# A minibinder for Nematocera farnesyl pyrophosphate synthase

Target, farnesyl pyrophosphate synthase from Nematocera: MEQYKTIAIHKTGSGYYLTIASALHLAGYTSPEIFQQAKEILLDIGLFFQIQDDFIDCFGDPKLTGKIGTDIKDGKCTWLSVTCVQRATDAQKEIMREYFGKDDTKAVARVKQLYEELCLPDIYATYEEEFSKRIKRQIDQISQKIPGKIFLFILDKIFKRNL

Starting binder: MRPLDLNKEEKEKLIAYGKRAIILLLIKIEEAKKEGKSEEEIEELKLDIDGVKRFLYKTVGLTKEEIEKLKKEAKEIVEKLN

Structure prediction before any mutation:
Amino acid sequence: MEQYKTIAIHKTGSGYYLTIASALHLAGYTSPEIFQQAKEILLDIGLFFQIQDDFIDCFGDPKLTGKIGTDIKDGKCTWLSVTCVQRATDAQKEIMREYFGKDDTKAVARVKQLYEELCLPDIYATYEEEFSKRIKRQIDQISQKIPGKIFLFILDKIFKRNL
Amino acid sequence: MRPLDLNKEEKEKLIAYGKRAIILLLIKIEEAKKEGKSEEEIEELKLDIDGVKRFLYKTVGLTKEEIEKLKKEAKEIVEKLN
């Protein structure tokens, strides 16, 4: 899990931080404390965006997402596959070894069934709720020092992209 | 990965911020080379540019062609500063 998070922060979170930090520089902010607080917020938002994308690939409605998920058949390292392996029994790990990463609809369905048996949708929902509470508190704190609307704007768009 | 649902003004702002971030990173790479920074430090800055490009592609919804044009413009700006 920690390796997955490190990769997701590098792939997704750093782009969020670097882009918005350029806007803060342009607006004339220079305080190291403001940039460190903004970094923590934006890296966490980017991580959530990636975890949400991984979840939606498997459990999102294709009619709403505009595509059919491919992460299971492609054998991708995702929040779902990593969480599955962390929680799986030896017998459940055998199911992953047999069916994960195969371009076969029955094999993909079996892996998705295993994710459901491990309650991964419930684990995701708990993570989303905890993230929402944590990130809103952090935005409230930084909003005493800078206009927090840009963070709230990004957060609102992320939560609405699949509603 | 689906991009955010952005109106025209919102998209233009994020594109401008992304372009500025790439310009600043290119300047940092030039400074790092002059100061004799390690190849690893320079590579990390290049990876940071890739992070911004990925944000523009995945989150903002630019095409790969639009991102390459934006990076070319950024490089031209940095070259004029030399």

Every structure and every verdict on binding here came from prediction, and none was measured.

## Helix 2 and the N-terminal loop

The first design carried L47→Y/G51→A in the binder's second helix, and computed binding went up sharply. Binder G51 had only grazed target S14 and G15, whereas the methyl group of alanine rested against S14. Position 47 made no consistent contact as either leucine or tyrosine. Farther away, binder R2 gained a salt bridge to target D53 and a contact with I56, while losing a hydrogen bond to the backbone of target L64.

Alanine may have filled a small gap, and it generally stabilizes a helix better than glycine does, but the two substitutions were not tested separately. This design became the parent.

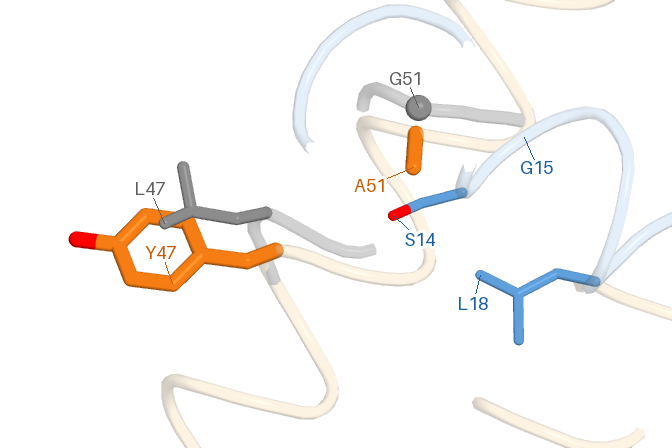
G51→A and L47→Y near target S14, G15 and L18, with old side chains in gray, new ones in orange and target residues in blue. Dashes in these pictures mark polar contacts in a single prediction; the text counts only contacts that most of the models share.

M1→S/R2→H/D5→N, all in the binder's N-terminal loop, was predicted to boost binding. S1 kept the backbone hydrogen bond to target K67 but dropped methionine's contact with target D53. H2 gave up arginine's salt bridges to target D53 and D57. It made backbone hydrogen bonds with D53 as well as R161, and lay against target I56, T65 and K67. Binder N5 kept the backbone hydrogen bond to target K157.

A compact ring may have suited this site better than a long, flexible cation, although the gain belonged to the three substitutions together. All were carried forward into the new parent.

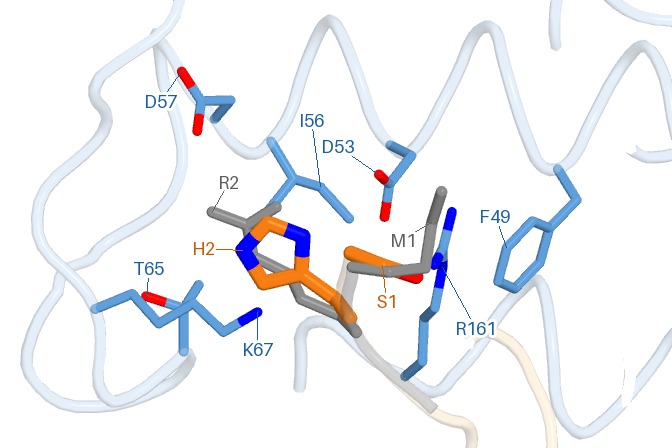
R2→H and M1→S with target D53, I56, D57, T65, K67 and R161.

## Helix 1 and the neighboring surfaces

With Y17→F in the binder's first helix, computed binding stayed about level. Phenylalanine touched target T19 and A23 and kept the backbone hydrogen bond to S22, just as tyrosine had. Elsewhere, binder Y47 picked up packing and a hydrogen bond with target H10. The hydroxyl at position 17 therefore seemed dispensable so long as the ring remained. The parent was kept, with Y17.

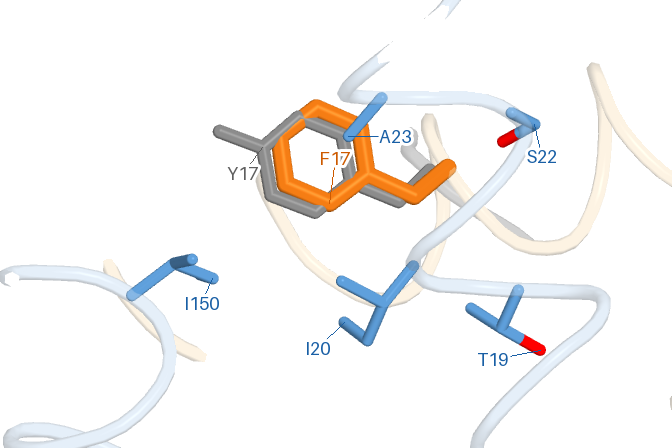
Y17→F beside target T19, S22 and A23.

The design with E10→V ranked far worse than the parent. Binder E10 had lain against target F153 while forming a salt bridge with K157. Valine touched F153 and I150 but could not pair with the lysine, and the binder settled into a different position. Binder N7, K11 and L14 now reached target F153, while H2 lost target T65 and R161, and L4 lost target I158.

The new packing did not make up for what was lost. A plausible reading was that the salt bridge helped hold the binder where its N-terminal loop could engage. The substitution was dropped.

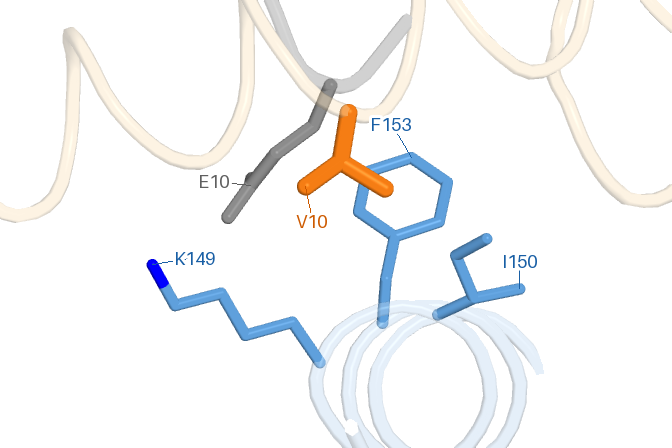
E10→V near target K149, I150 and F153, with the old binder laid onto the new pose.

L6→E/F55→N made the binder much less likely to bind, by the model. Binder L6 had leaned on target K157, and glutamate there found no lasting partner despite its complementary charge. Binder F55 had covered target G15, Y16 and T19. Asparagine retained the first two and hydrogen-bonded to the backbone of target T12, but no longer reached T19.

The binder moved again, bringing its L14 against target I150, F153 and I154 and loosening the loop's hold on T65, K157 and R161. Glycine leaves an open patch on a helix that a flat ring can cover well, so losing F55 over target G15 was a likely cost, though L6→E could have contributed. Neither was kept.

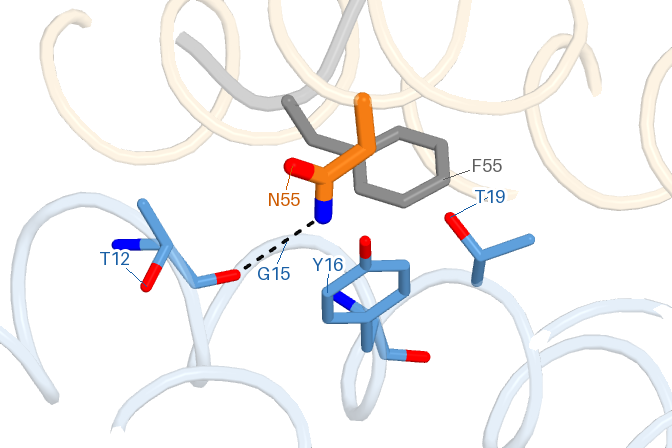
F55→N against target T12, G15, Y16 and T19.

Computed binding also went down for S1→T/E10→F. Binder T1 lacked the backbone hydrogen bond that serine had made to target K67. F10 spread over target K149, I150 and F153, with no salt bridge to K157. As with valine, the binder was displaced: its N7 and L14 met target F153, and its H2 let go of target T65 and R161.

Both hydrophobic replacements of E10 thus came with a similar rearrangement, which supported a positioning role for the glutamate, though the change at position 1 clouded this comparison. The parent stood.

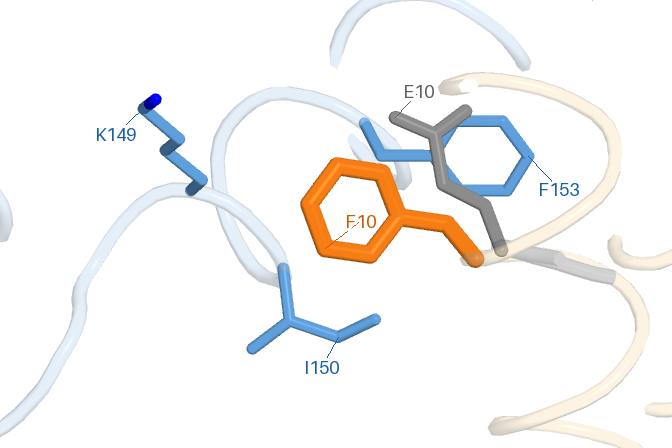
E10→F near target K149, I150 and F153, with the old binder laid onto the new pose.

## Helix 2 along target H10 to T19

V52→T was predicted to diminish binding. Binder V52 had sat against target L18, whereas threonine only brushed G15, L18 and T19. Binder Y47 gained a contact with target H10, which did not compensate. Threonine has nearly the shape of valine, with a hydroxyl in place of one methyl, so the result suggested that the surface at target L18 called for a nonpolar partner. V52 was retained.

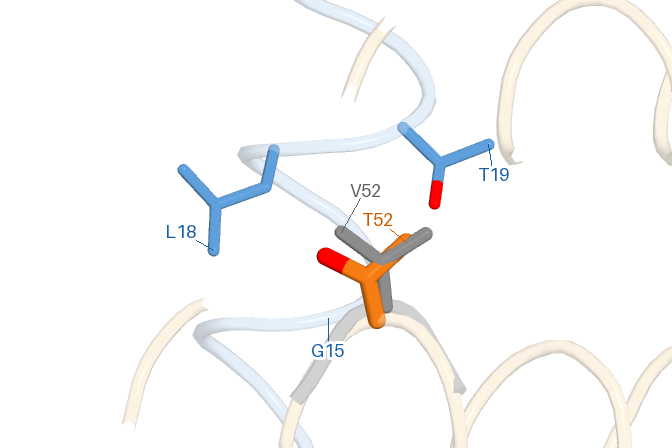
V52→T facing target G15, L18 and T19.

The charge reversal R54→D ranked better than the parent. Binder R54 had lain along target K11 and hydrogen-bonded to its backbone, placing two positive side chains close together. Aspartate stayed in contact with K11 and formed a salt bridge with it. Binder Y47 also came against target H10, and binder K58 against target F49.

This was a single substitution, and turning a likely repulsion into an attraction was the simplest explanation for the gain. The D54 design became the parent.

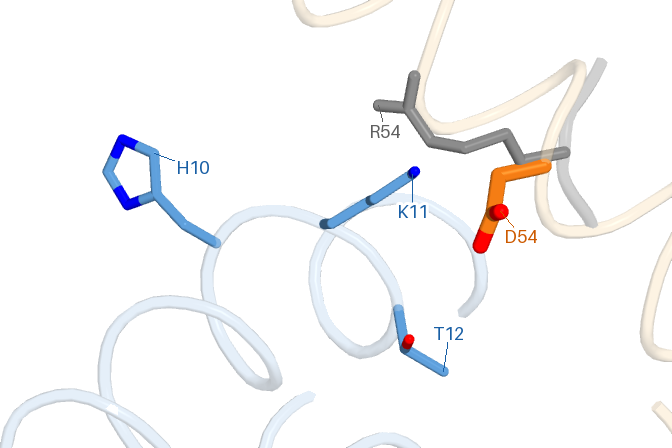
R54→D beside target H10, K11 and T12.

## The loop and the flanking helix positions

After H2→N, computed binding went down. Binder H2 had made backbone hydrogen bonds with target D53 and R161 and nestled among I56, T65 and K67. Asparagine held none of these reliably. Binder S1 also lost its hydrogen bond to target K67, and binder K58 its contact with target F49.

Asparagine can mimic some of histidine's hydrogen bonding but offers less surface. Since arginine had also engaged this site, a larger side chain seemed to be needed to seat the backbone. H2 stayed.

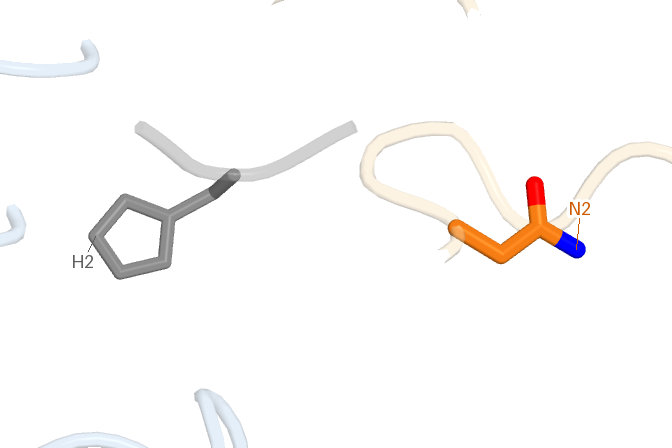
H2→N, with the old binder laid onto the new pose and no target residue close enough to be drawn.

The L4→M/K58→R design was less likely to bind than the parent, by the model. Binder M4 kept leucine's contacts with target K157 and I158, lost R161, and reached Y16 and I154. Binder R58 kept lysine's hydrogen bonds to target T12 and Q50 and its packing with F49, and added a salt bridge to target D53.

The interface looked richer, so the contacts did not explain the decline. Neither substitution could be blamed individually, and both were discarded.

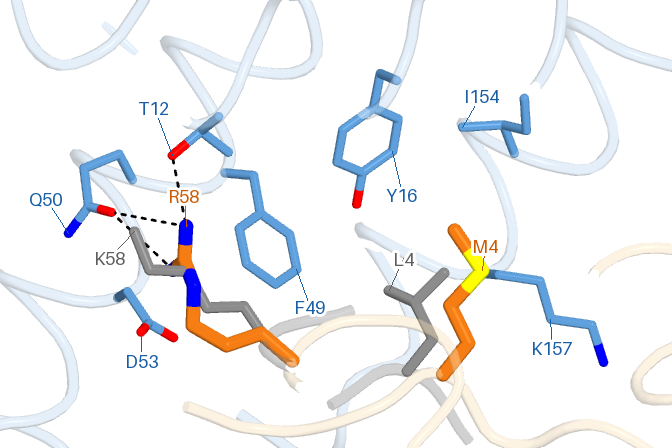
L4→M and K58→R among target T12, Y16, F49, Q50, D53, I154 and K157.

S1→I/F55→Y ranked far worse. The complex could not be placed with confidence, so there were no new contacts to interpret. In the parent, binder S1 had bonded through its backbone to target K67, and binder F55 had covered target G15, Y16 and T19. An added hydroxyl might have been hard to accommodate on that close-fitting patch, but isoleucine at the terminus could not be ruled out as the cause. The parent was unchanged.

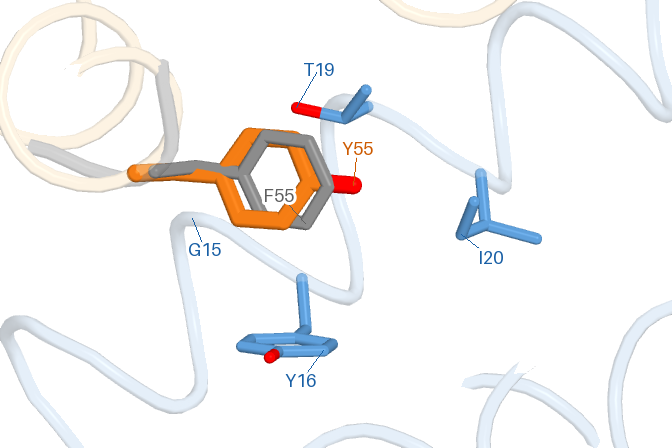
F55→Y near target G15, Y16, T19 and I20, with the variant laid onto the earlier design's pose.

For Y17→H/Y47→R, computed binding fell steeply, and again no reliable arrangement emerged. Binder Y17 had rested on target T19 and A23, and binder Y47 on target H10. Phenylalanine had been tolerated at position 17, so the smaller, more polar histidine may have covered that surface poorly. Arginine at 47 might also have been unwelcome so near target K11. These possibilities were not separated, and both tyrosines were kept.

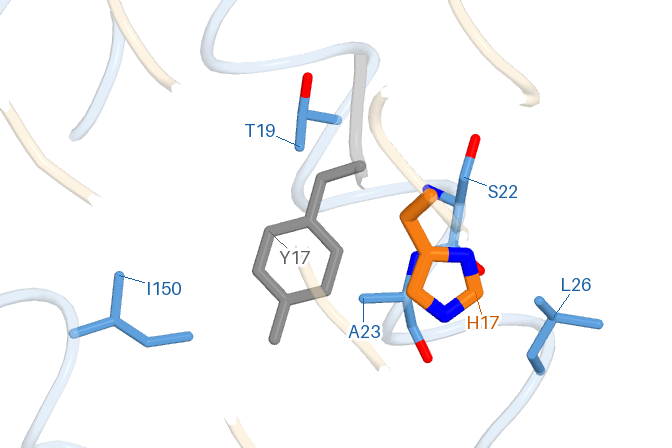
Y17→H near target T19, S22, A23 and L26.

P3→A/K58→H was predicted to diminish binding. Binder position 3 made only glancing contact with target R161 as either residue. The clearer change was at binder position 58, where histidine lost lysine's hydrogen bonds to target T12 and Q50 and scarcely reached F49. Histidine was probably too short to serve those partners, although removing proline could also have made the loop more flexible. The design was set aside.

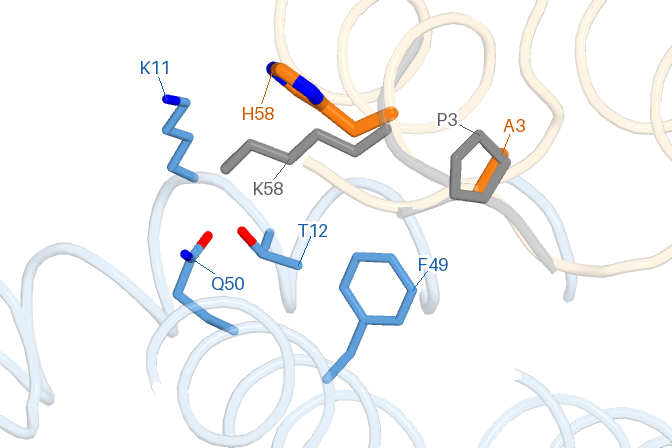
K58→H and P3→A, with target K11, T12, F49 and Q50.

## Both helices and the N-terminus

The design carrying R20→N/A51→L ranked about the same as the parent. Binder N20 preserved arginine's contacts with target S22 and L26 and added a hydrogen bond to the S22 backbone. Binder L51 traded alanine's contact with target S14 for K11 and L18. Binder L14 and L24 gained contacts with target F153 and S22, respectively, while binder L4, Y17 and K58 lost those with target R161, T19 and F49.

Position 51 evidently had room for more than a methyl group, but gains and losses appeared to cancel. The parent kept R20 and A51.

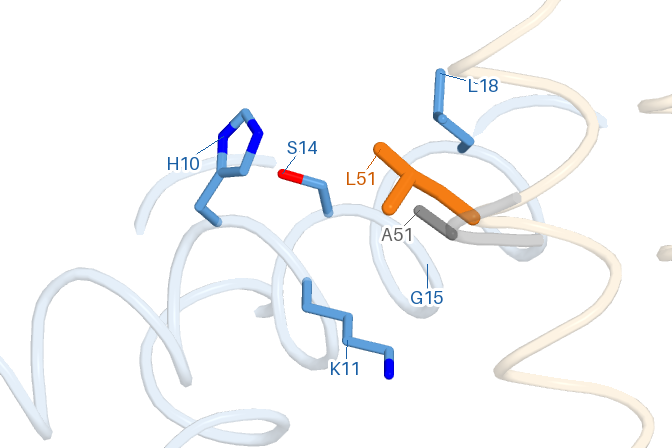
A51→L among target K11, S14, G15 and L18.

With S1→F/Y47→I/D54→N, the binder became less likely to bind, by the model. Binder F1 retained the backbone hydrogen bond to target K67, but binder I47 lost tyrosine's contact with target H10. Binder N54 still touched target K11, with a hydrogen bond to its backbone replacing the salt bridge. Binder L4 and K58 also slipped off target R161 and F49.

The decline fitted the earlier evidence for a negative charge at position 54, though three simultaneous changes could not confirm it. None was adopted.

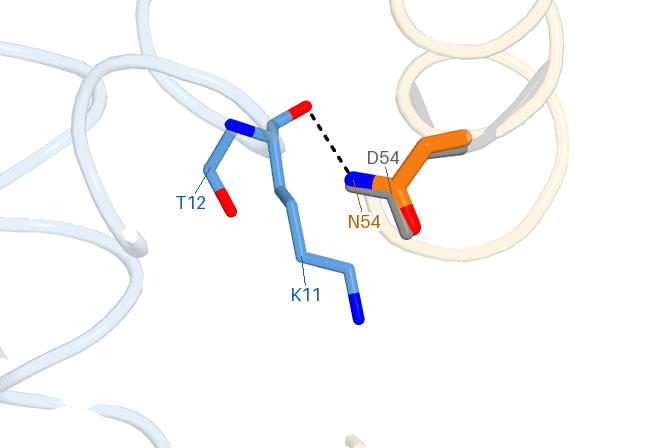
D54→N beside target K11 and T12.

R20→M/V52→E/F55→R was predicted to diminish binding severely, and the binder's placement was too uncertain to read. In the parent, binder R20 had touched target S22 and L26, V52 had met target L18, and F55 had covered target G15, Y16 and T19. The substitutions at 52 and 55 put charges where nonpolar side chains had fitted. Burying a charge is costly, which offered a likely explanation, although the share of R20→M was unknown. The parent remained.

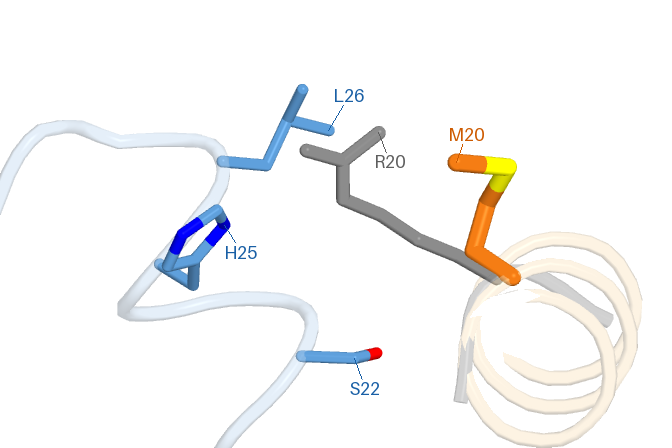
R20→M near target S22, H25 and L26, with the variant laid onto the earlier design's pose.

L4→Y/R20→M sent computed binding far down and likewise yielded no dependable model of the complex. Binder L4 had fitted against target K157, I158 and R161, where tyrosine may have been too bulky. Methionine removed the polar end of binder R20 beside target S22 and L26. Both designs containing M20 fared badly, but each carried other changes, so the cause stayed open. This pair was also dropped.

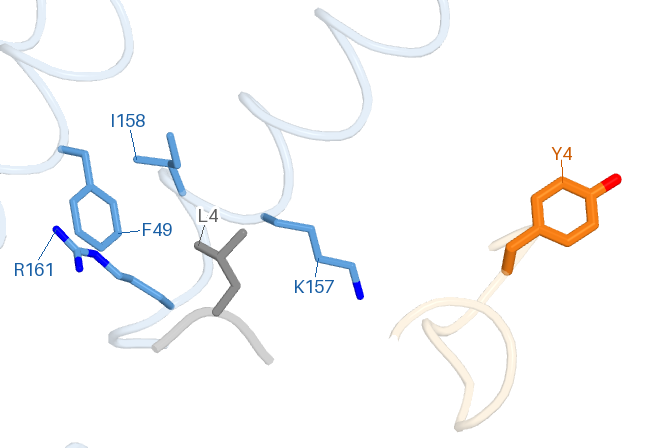
L4→Y near target F49, K157, I158 and R161, with the variant laid onto the earlier design's pose.

## What the target wants from a binder

The best design overall combined M1→S/R2→H/D5→N/L47→Y/G51→A/R54→D. It ranked far better than the starting binder, and its interface was predicted with confidence.

Final binder: SHPLNLNKEEKEKLIAYGKRAIILLLIKIEEAKKEGKSEEEIEELKYDIDAVKDFLYKTVGLTKEEIEKLKKEAKEIVEKLN

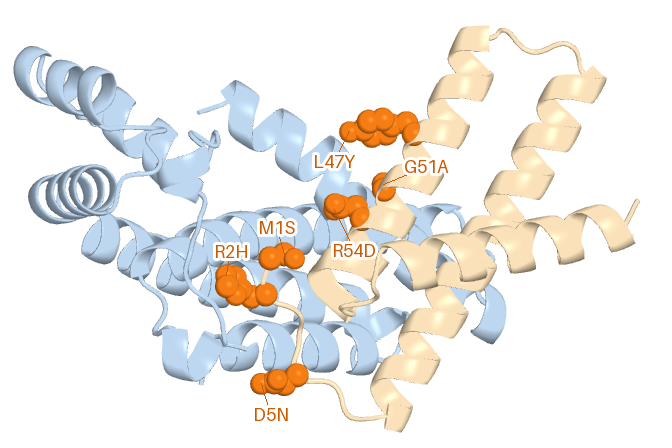
The whole final complex, with the target in pale blue, the binder in pale orange and the side chains that differ from the start as orange spheres.

The predictions favor nonpolar side chains along the target helix from S14 to T19: binder V52 against L18, F55 over G15, Y16 and T19, and alanine at 51 against S14, with leucine apparently tolerated there. They also favor tyrosine or phenylalanine at binder position 17, over target T19 and A23. Around these, the preferred designs had acids facing target lysines, binder D54 with K11 and binder E10 with K157, the two assignments backed by single substitutions.

In the binder's loop, the predictions favor histidine at position 2, among target I56, T65 and K67. Evidence from combined substitutions also supports keeping binder L4 against target I158, K58 reaching target T12 and Q50, and a polar residue at 20 beside target S22.

They argue against polar or charged groups at binder positions 52 and, less directly, 55, a positive charge facing target K11, and trading the E10 salt bridge for hydrophobic packing. Extra contacts alone did not reliably raise predicted binding, particularly when the binder moved and its N-terminal loop lost its hold.